The target is an aspartate/glutamate racemase family protein from Hyphomicrobiales.

Target sequence: MTISPRVNAGGPRTILVINPNTNAGLTDRIRGQLSGRNAPDTAIEVTNPEEGPHSIETPADRAIASSQVVALVEARPDRDAYVLACFDDVGVDEARRLVAAPVLSMAQAAIEAAVETGERFTIVTTVDGQVPAIEALLTKYGAGELSSVRACRVGVADAASRTAEAEELLNRQIVKAIRSDGSRTIVLGSGAYSGRADELGARYGVSFVDGLAAAVDRVTGRR

Starting binder sequence: MRKPLSPAAEAKFREGYAIFKALVPGLTYERFVAYFGDDDDPDSEAPLDVTPEEIELYSRVLA

The two are predicted to dock like this:
């Protein structure tokens, strides 16, 4: 199969957003967050695999999810851009070998946006198991010196559904990032927190980066 | 789980708590320590020199 980049052909720009786990509720939340970005010139499709891990927490989970991401890109090779809605580069490098169009993760978009501020930032994520992977992403994108990583120690499903305990754990880590780490920017380091940057920014009075929004805006060229 | 505070850190947290308790009705010491303490640092210190803006923010979050 020949995979070609789509260039301005007079139709809408097509973006495929992939949640790499099988949590359909999270996919629906991502779709809801992005619905206002659809326009006559912009078509955003949000999807997830039918099979694979419900949450991506281990190296084995990442391997399975990467193969599913690749399969989804192979099934839709003609999109103008691909966005991985996961704070991890699951399947990104493989997908970049399949298509000429941009492939961008919310992790890359968020880290690069935070680095651009020039200020200290903290990535806040869900489970402890994600911390080493996020530290590797910081190294990959050259962002280790002005950054820290904090886990809320809450499962992805509970964080996404905003249980009372999950909310308290998130608030606690945000406060520690501001007070203990001295951070002026907080990166929402999980798809479970997508869509919350404005709400949290208003509450805490510091900048919050939503990697999903940043990634989609970058690949669509929004101003 | 939070590591136990050192005696010096405990004293500083009791001082900070007294300030915040006066401003945040119903705030328990346990909740105050959980919010401001560093999970991995038994010598963590309470925020004693907070701005009026920070007090307003933290009061809303801690309430």
């Amino acid at each position: 199969m020949t995979i070609s980049p789509r260039v301005n052909a007079g139709g809408p720009r097509t973006i495929l957003v992939i949640n790499p786990n099988t949590n359909a509720g999270l996919t629906d939340r991502i779709r809801g967050q992005l619905s206002g970005r659809n326009a006559p010139d912009t078509a955003i499709e949000v999807t997830n695999p039918e099979e694979g891990p419900h949450s991506i927490e281990t190296p084995a989970d990442r391997a399975i999810a990467s193969s599913q991401v690749v399969a989804l890109v192979e099934a839709r090779p003609d999109r103008d851009a691909y966005v991985l809605a996961c704070f991890d580069d699951v399947g990104v490098d493989e997908a970049r070998r399949l298509v000429a169009a941009p492939v961008l993760s919310m992790a890359q978009a968020a880290i690069e946006a935070a680095v651009e501020t020039g200020e200290r930032f903290t990535i806040v994520t869900t489970v402890d198991g994600q911390v080493p992977a996020i530290e590797a992403l910081l190294t990959k994108y050259g962002a280790g010196e002005l950054s820290s990583v904090r886990a809320c120690r809450v499962g992805v499903a509970d964080a996404a559904s905003r249980t009372a305990e999950a909310e308290e754990l998130l608030n606690r880590q945000i406060v520690k990032a501001i007070r203990s780490d001295g951070s002026r920017t907080i990166v929402l380091g999980s798809g479970a927190y997508s869509g919350r940057a404005d709400e949290l920014g208003a509450r805490y009075g510091v900048s919050f980066v939503d990697g999903l929004a940043a990634a989609v805006d970058r690949v669509t060229g929004r101003r | 789980m939070r590591k136990p505070l050192s005696p010096a850190a405990e004293a500083k947290f009791r001082e900070g708590y007294a300030i915040f308790k006066a401003l945040v009705p119903g705030l328990t010491y346990e909740r105050f320590v959980a919010y401001f303490g560093d999970d991995d640092d038994p010598d963590s210190e309470a925020p004693l020199d907070v701005t009026p803006e920070e007090i307003e923010l933290y009061s809303r979050v801690l309430a």

All structures and all effects of sequence changes described here come from computational prediction, not from measurement.

The first design makes the replacement L57A in helix 3 of the binder, where the leucine packs against target Y204. It underperforms the starting binder in silico by a wide margin. No reliable pose emerges, probably because alanine is too short to cover the aromatic ring. The starting binder remains the template.

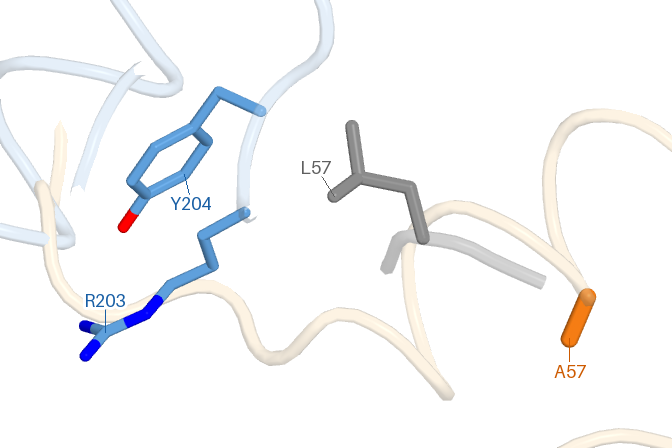
L57A is laid onto the template's pose near target R203 and Y204, with the old side chain gray, the new one orange and target residues blue. In every panel, a dashed line is a polar contact in that particular model; the text follows the consensus of the predictions, so the two can differ.

Next comes M1I + Y35E + G37F. Binder M1 grazes target R153, Y35 in helix 2 lies against target E168, N171, R172 and V175, and the backbone of loop residue G37 hydrogen-bonds to target K176. The combination is predicted to impair binding severely, and its placement is uncertain. Trading a broad ring for a carboxylate near target E168 may be costly, though the replacements cannot be separated.

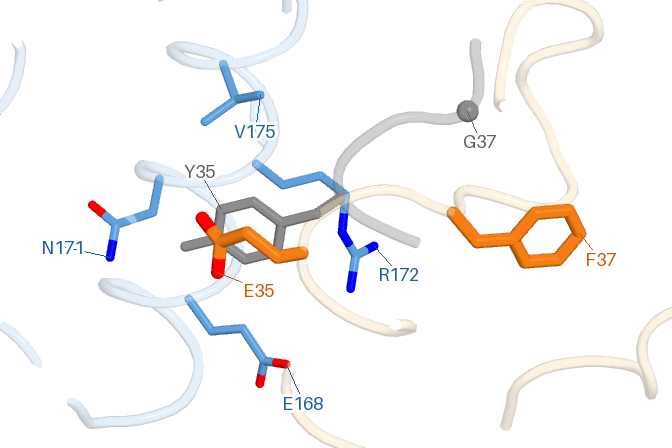
Y35E and G37F are shown with target E168, N171, R172 and V175.

Y35T alone changes the same tyrosine, which spans the target helix from E168 to V175. The modelled interface deteriorates, and the binder has no dependable pose. Threonine retains a hydroxyl but presumably lacks the ring's reach and surface.

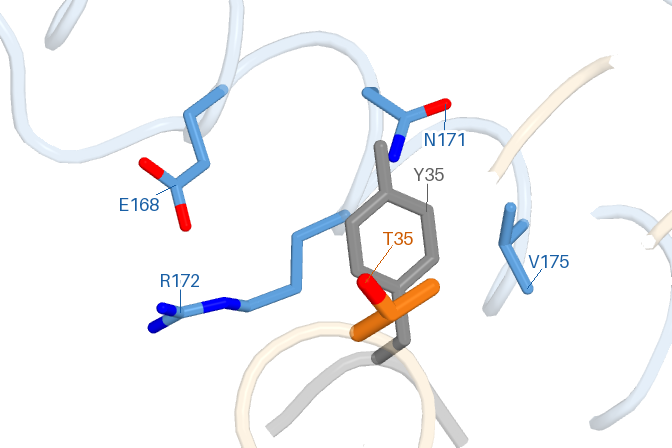
Y35T is shown with target E168, N171, R172 and V175.

Y58R replaces a helix 3 tyrosine that rests on target V175 and R179. This design falls far below the template in silico and cannot be docked with confidence. A likely reason is that it removes aromatic packing while bringing a positive charge close to target R179.

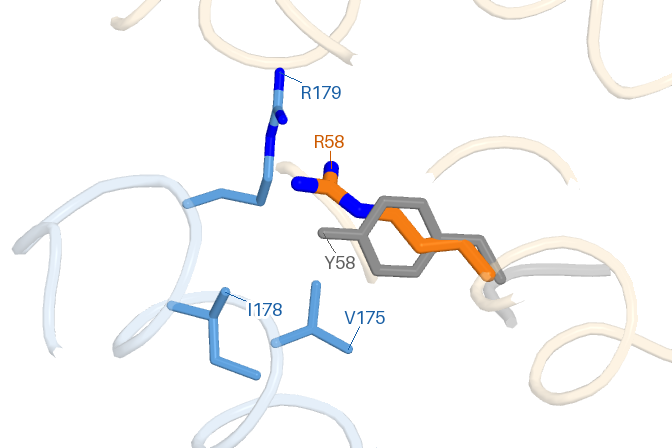
Y58R is laid onto the template's pose beside target V175, I178 and R179.

G37D + D38K + D49W alters binder loop positions. G37 bonds through its backbone to target K176, D38 brushes that lysine, and D49 brushes target R179. Predicted binding is much weaker, with no trustworthy pose. Lost glycine flexibility or a lysine facing a basic surface could each contribute.

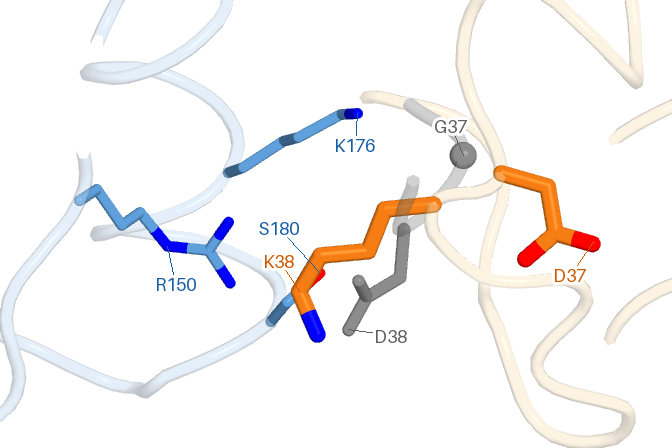
D38K and G37D are shown with target R150, K176 and S180.

V50F changes a loop valine that only just reaches target R179. The design strongly outperforms the template in silico. F50 now packs against that arginine, plausibly because a flat ring suits its long side chain and planar guanidinium group. The V50F design becomes the template.

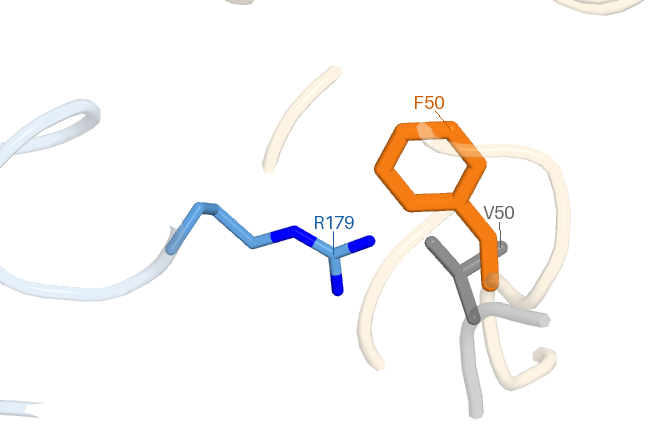
V50F is shown with target R179.

In this template, binder Y35 also hydrogen-bonds to target E168, E54 forms a salt bridge with target R179, and L57 sits on target Y204. Y35F + E54I + L57V changes all three, and the modelled interface deteriorates. Each new side chain still touches its partners, but the hydrogen bond and salt bridge disappear, and binder F50 leaves R179. Added packing from binder P47, Y58 and V61 apparently does not compensate.

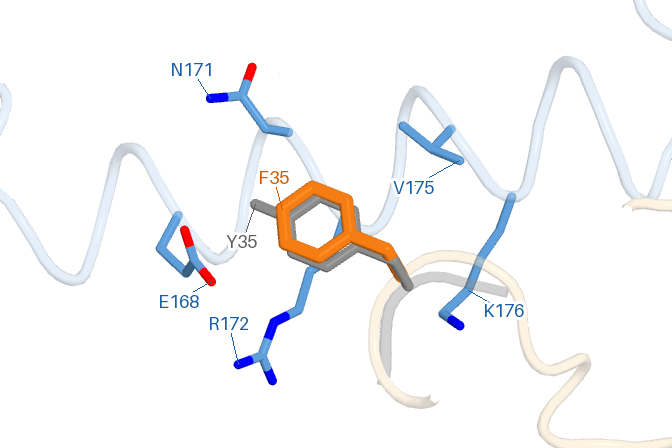
Y35F is shown with target E168, N171, R172, V175 and K176.

Y35V + F36L + D49Y replaces the tyrosine bonded to target E168, its neighbour packed on target V175 and R179, and an aspartate at the fringe of R179. The design underperforms badly in silico and yields no convincing pose. Removing adjacent rings from helix 2 probably strips away much of its contact surface.

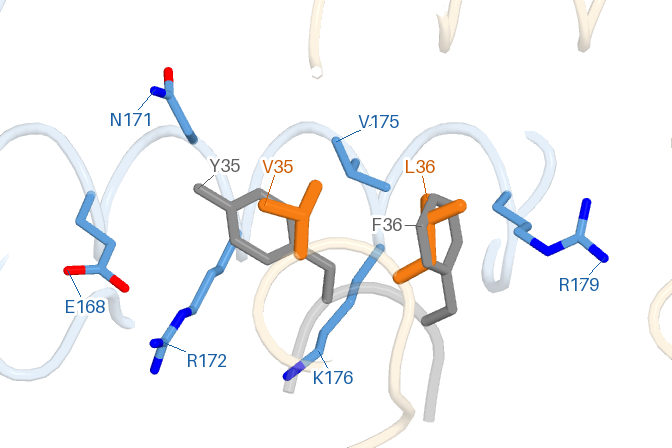
Y35V and F36L are shown with target E168, N171, R172, V175, K176 and R179.

In F50M + Y58W + V61A, the original residues pack on target R179 (F50), V175 and R179 (Y58), and N171 and Y204 (V61). The set is predicted to impair binding greatly. M50 still meets R179, W58 additionally reaches target I178, and A61 trades its packing for a backbone hydrogen bond to target R203. Binder E54 loses its salt bridge to R179, so the larger ring may disturb the arrangement there, although no replacement is isolated.

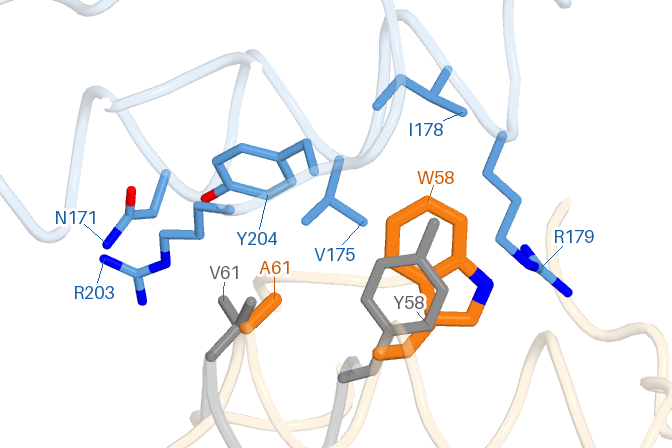
Y58W and V61A are shown with target N171, V175, I178, R179, R203 and Y204.

The next design is G16T + A34D + A46S. Binder G16 in helix 1 and A46 in a loop make no lasting target contact, while A34 in helix 2 touches target R172 and bonds through its backbone to target K176. The modelled interface improves. D34 keeps those contacts and adds a salt bridge to R172, while T16 and S46 stay off the target. Binder P47 gains packing on target R179 and Y58 on target Y204, though V61 leaves target N171. The new charge pair is a plausible cause but is not tested alone. All three replacements enter the template.

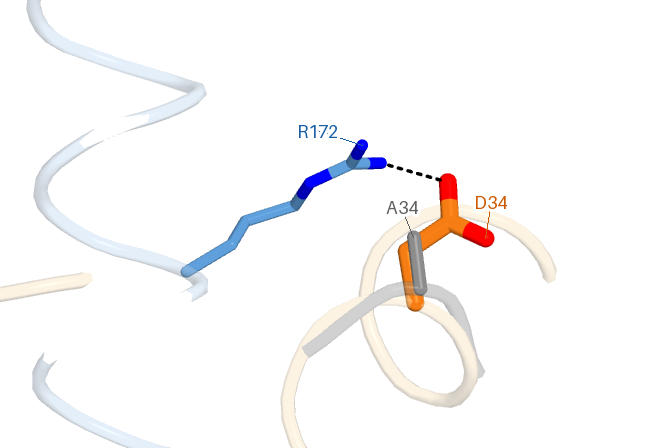
A34D is shown with target R172.

F36V + L48Q + D49E involves residues around target R179: F36 packs on it and on target V175, L48 skims it, and D49 now hydrogen-bonds to it through the backbone. A large drop in predicted binding follows. Q48 and E49 behave like their predecessors, but V36 has no stable contact, and binder P47 and Y58 lose hold of target R179 and Y204, respectively. The missing ring is the likeliest cause.

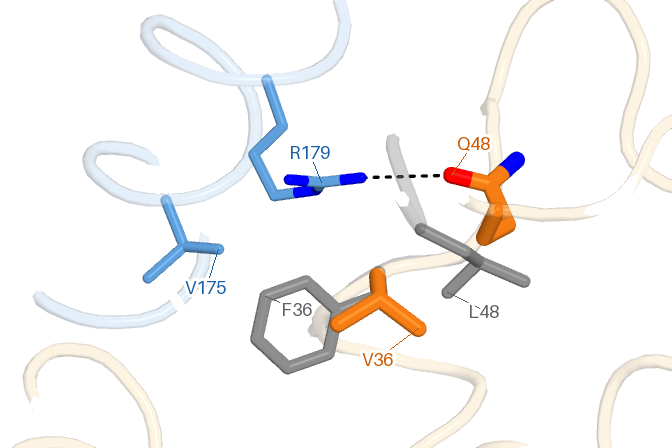
F36V and L48Q are shown with target V175 and R179.

V33H + F50Y + E54R changes a valine that grazes target K176, along with the ring and the carboxylate that engage target R179. The modelled interface deteriorates sharply. Neither H33 nor Y50 holds a contact, R54 merely brushes target I178, and binder D49 loses its backbone bond. Charge reversal beside R179 probably repels it, so the result says little about tyrosine alone at position 50.

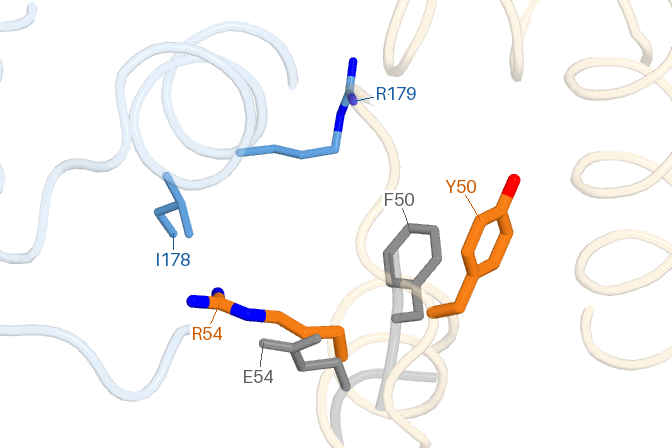
E54R and F50Y are shown with target I178 and R179.

In K3R + R31K + L48F, binder K3 has no persistent contact, R31 in helix 2 pairs with target E168, and L48 is marginal to target R179. Despite two conservative replacements, the design greatly underperforms in silico. The new residues keep the same contacts, yet binder D39 loses a salt bridge to target R150, P47 its packing on R179, and D49 its bond to R179. Local contacts do not explain these losses.

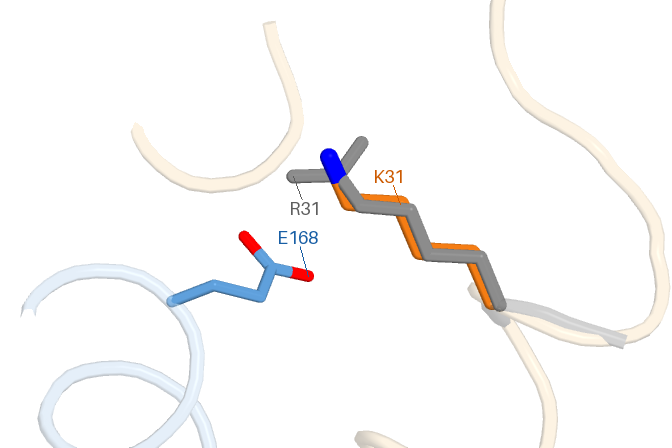
R31K is shown with target E168.

R31N + G37W + P47L replaces the arginine paired with target E168, the glycine bonded to target K176, and a loop proline that packs and hydrogen-bonds against target R179. Binding is predicted to suffer heavily. N31 bonds to target R172 instead, W37 keeps the backbone bond, and L47 extends to target S180. Binder D39 loses target R150 and K176, while D38 picks up R150 and bonds to S180 but nears the like charge of target D181. The lost E168 pairing and a rearranged loop may both matter.

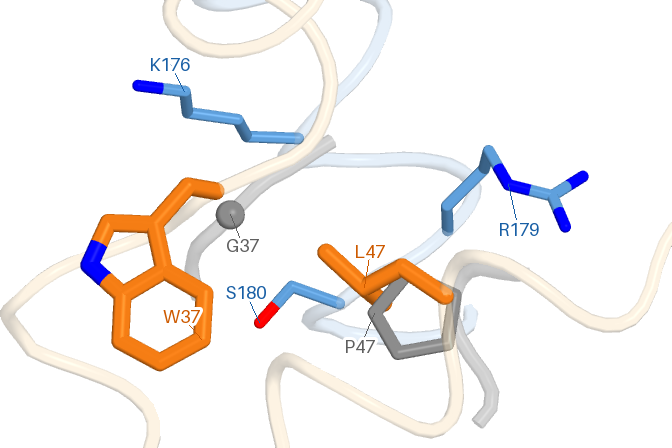
P47L and G37W are shown with target K176, R179 and S180.

Y35L + G37A + D39A changes the tyrosine spanning target E168 to V175, the glycine at target K176, and the loop aspartate bridging target R150 and K176. In silico, the template is far superior. L35 retains R172 and V175 and bonds to K176 through its backbone, but misses E168 and N171. A37 keeps its backbone bond, while A39 disengages. Reduced coverage and lost charge pairing probably add up.

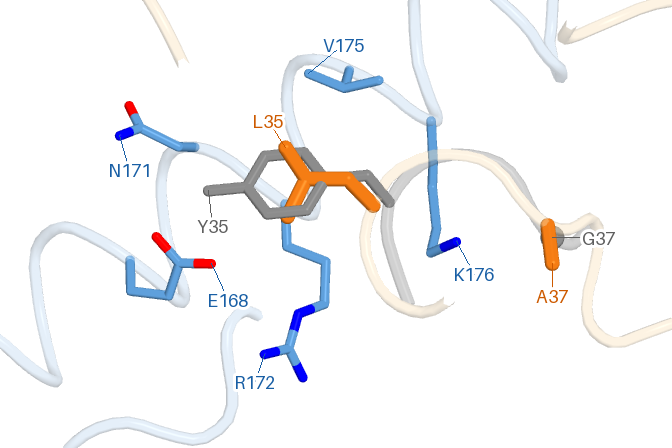
Y35L and G37A are shown with target E168, N171, R172, V175 and K176.

R31S + D38E + F50H alters the binder's contacts with target E168, S180 and R179, respectively. The design underperforms markedly in silico, leaving its pose unresolved. Serine cannot form the salt bridge, and histidine offers a smaller, more polar ring, either of which could be responsible.

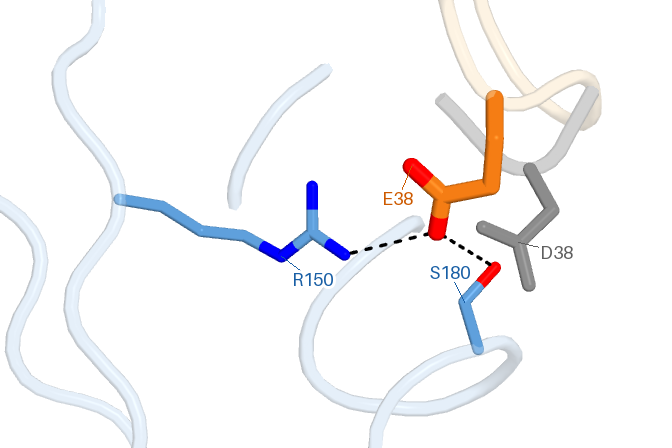
D38E is shown with target R150 and S180.

Y58I replaces the tyrosine that now lies against target V175, R179 and Y204. The modelled interface deteriorates substantially. I58 makes no sustained contact, and binder D39 loses its salt bridges to target R150 and K176. Together with Y58R, this suggests that the position needs the shape and reach of a ring, beyond hydrophobicity alone.

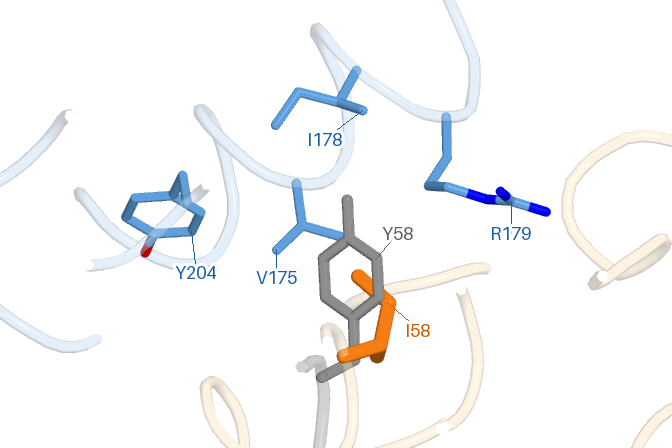
Y58I is shown with target V175, I178, R179 and Y204.

The best design overall carries G16T + A34D + A46S + V50F. It far outperforms the starting binder in silico, and its interface is predicted with confidence.

Final binder sequence: MRKPLSPAAEAKFRETYAIFKALVPGLTYERFVDYFGDDDDPDSESPLDFTPEEIELYSRVLA

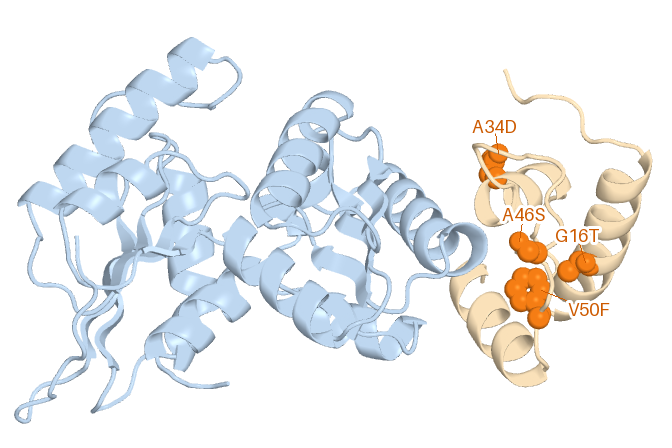
The final complex shows the target in pale blue, the binder in pale orange and side chains that differ from the start as orange spheres.

The predictions favor a binder that combines aromatic packing with complementary charges on this largely basic surface. The best-supported positions, each tested alone, are binder Y35 along target E168 to V175, F50 on target R179, Y58 across target V175, R179 and Y204, and L57 on target Y204. Combined replacements also support a ring at binder 36, acids at 34, 39 and 54 facing target R172, R150/K176 and R179, and arginine at 31 opposite target E168.

The predictions disfavor shrinking the packing residues, swapping their rings for aliphatic side chains, and placing positive charge near target R179. Binder G37 is safest left alone: every design that changes it underperforms in silico, although always alongside other replacements.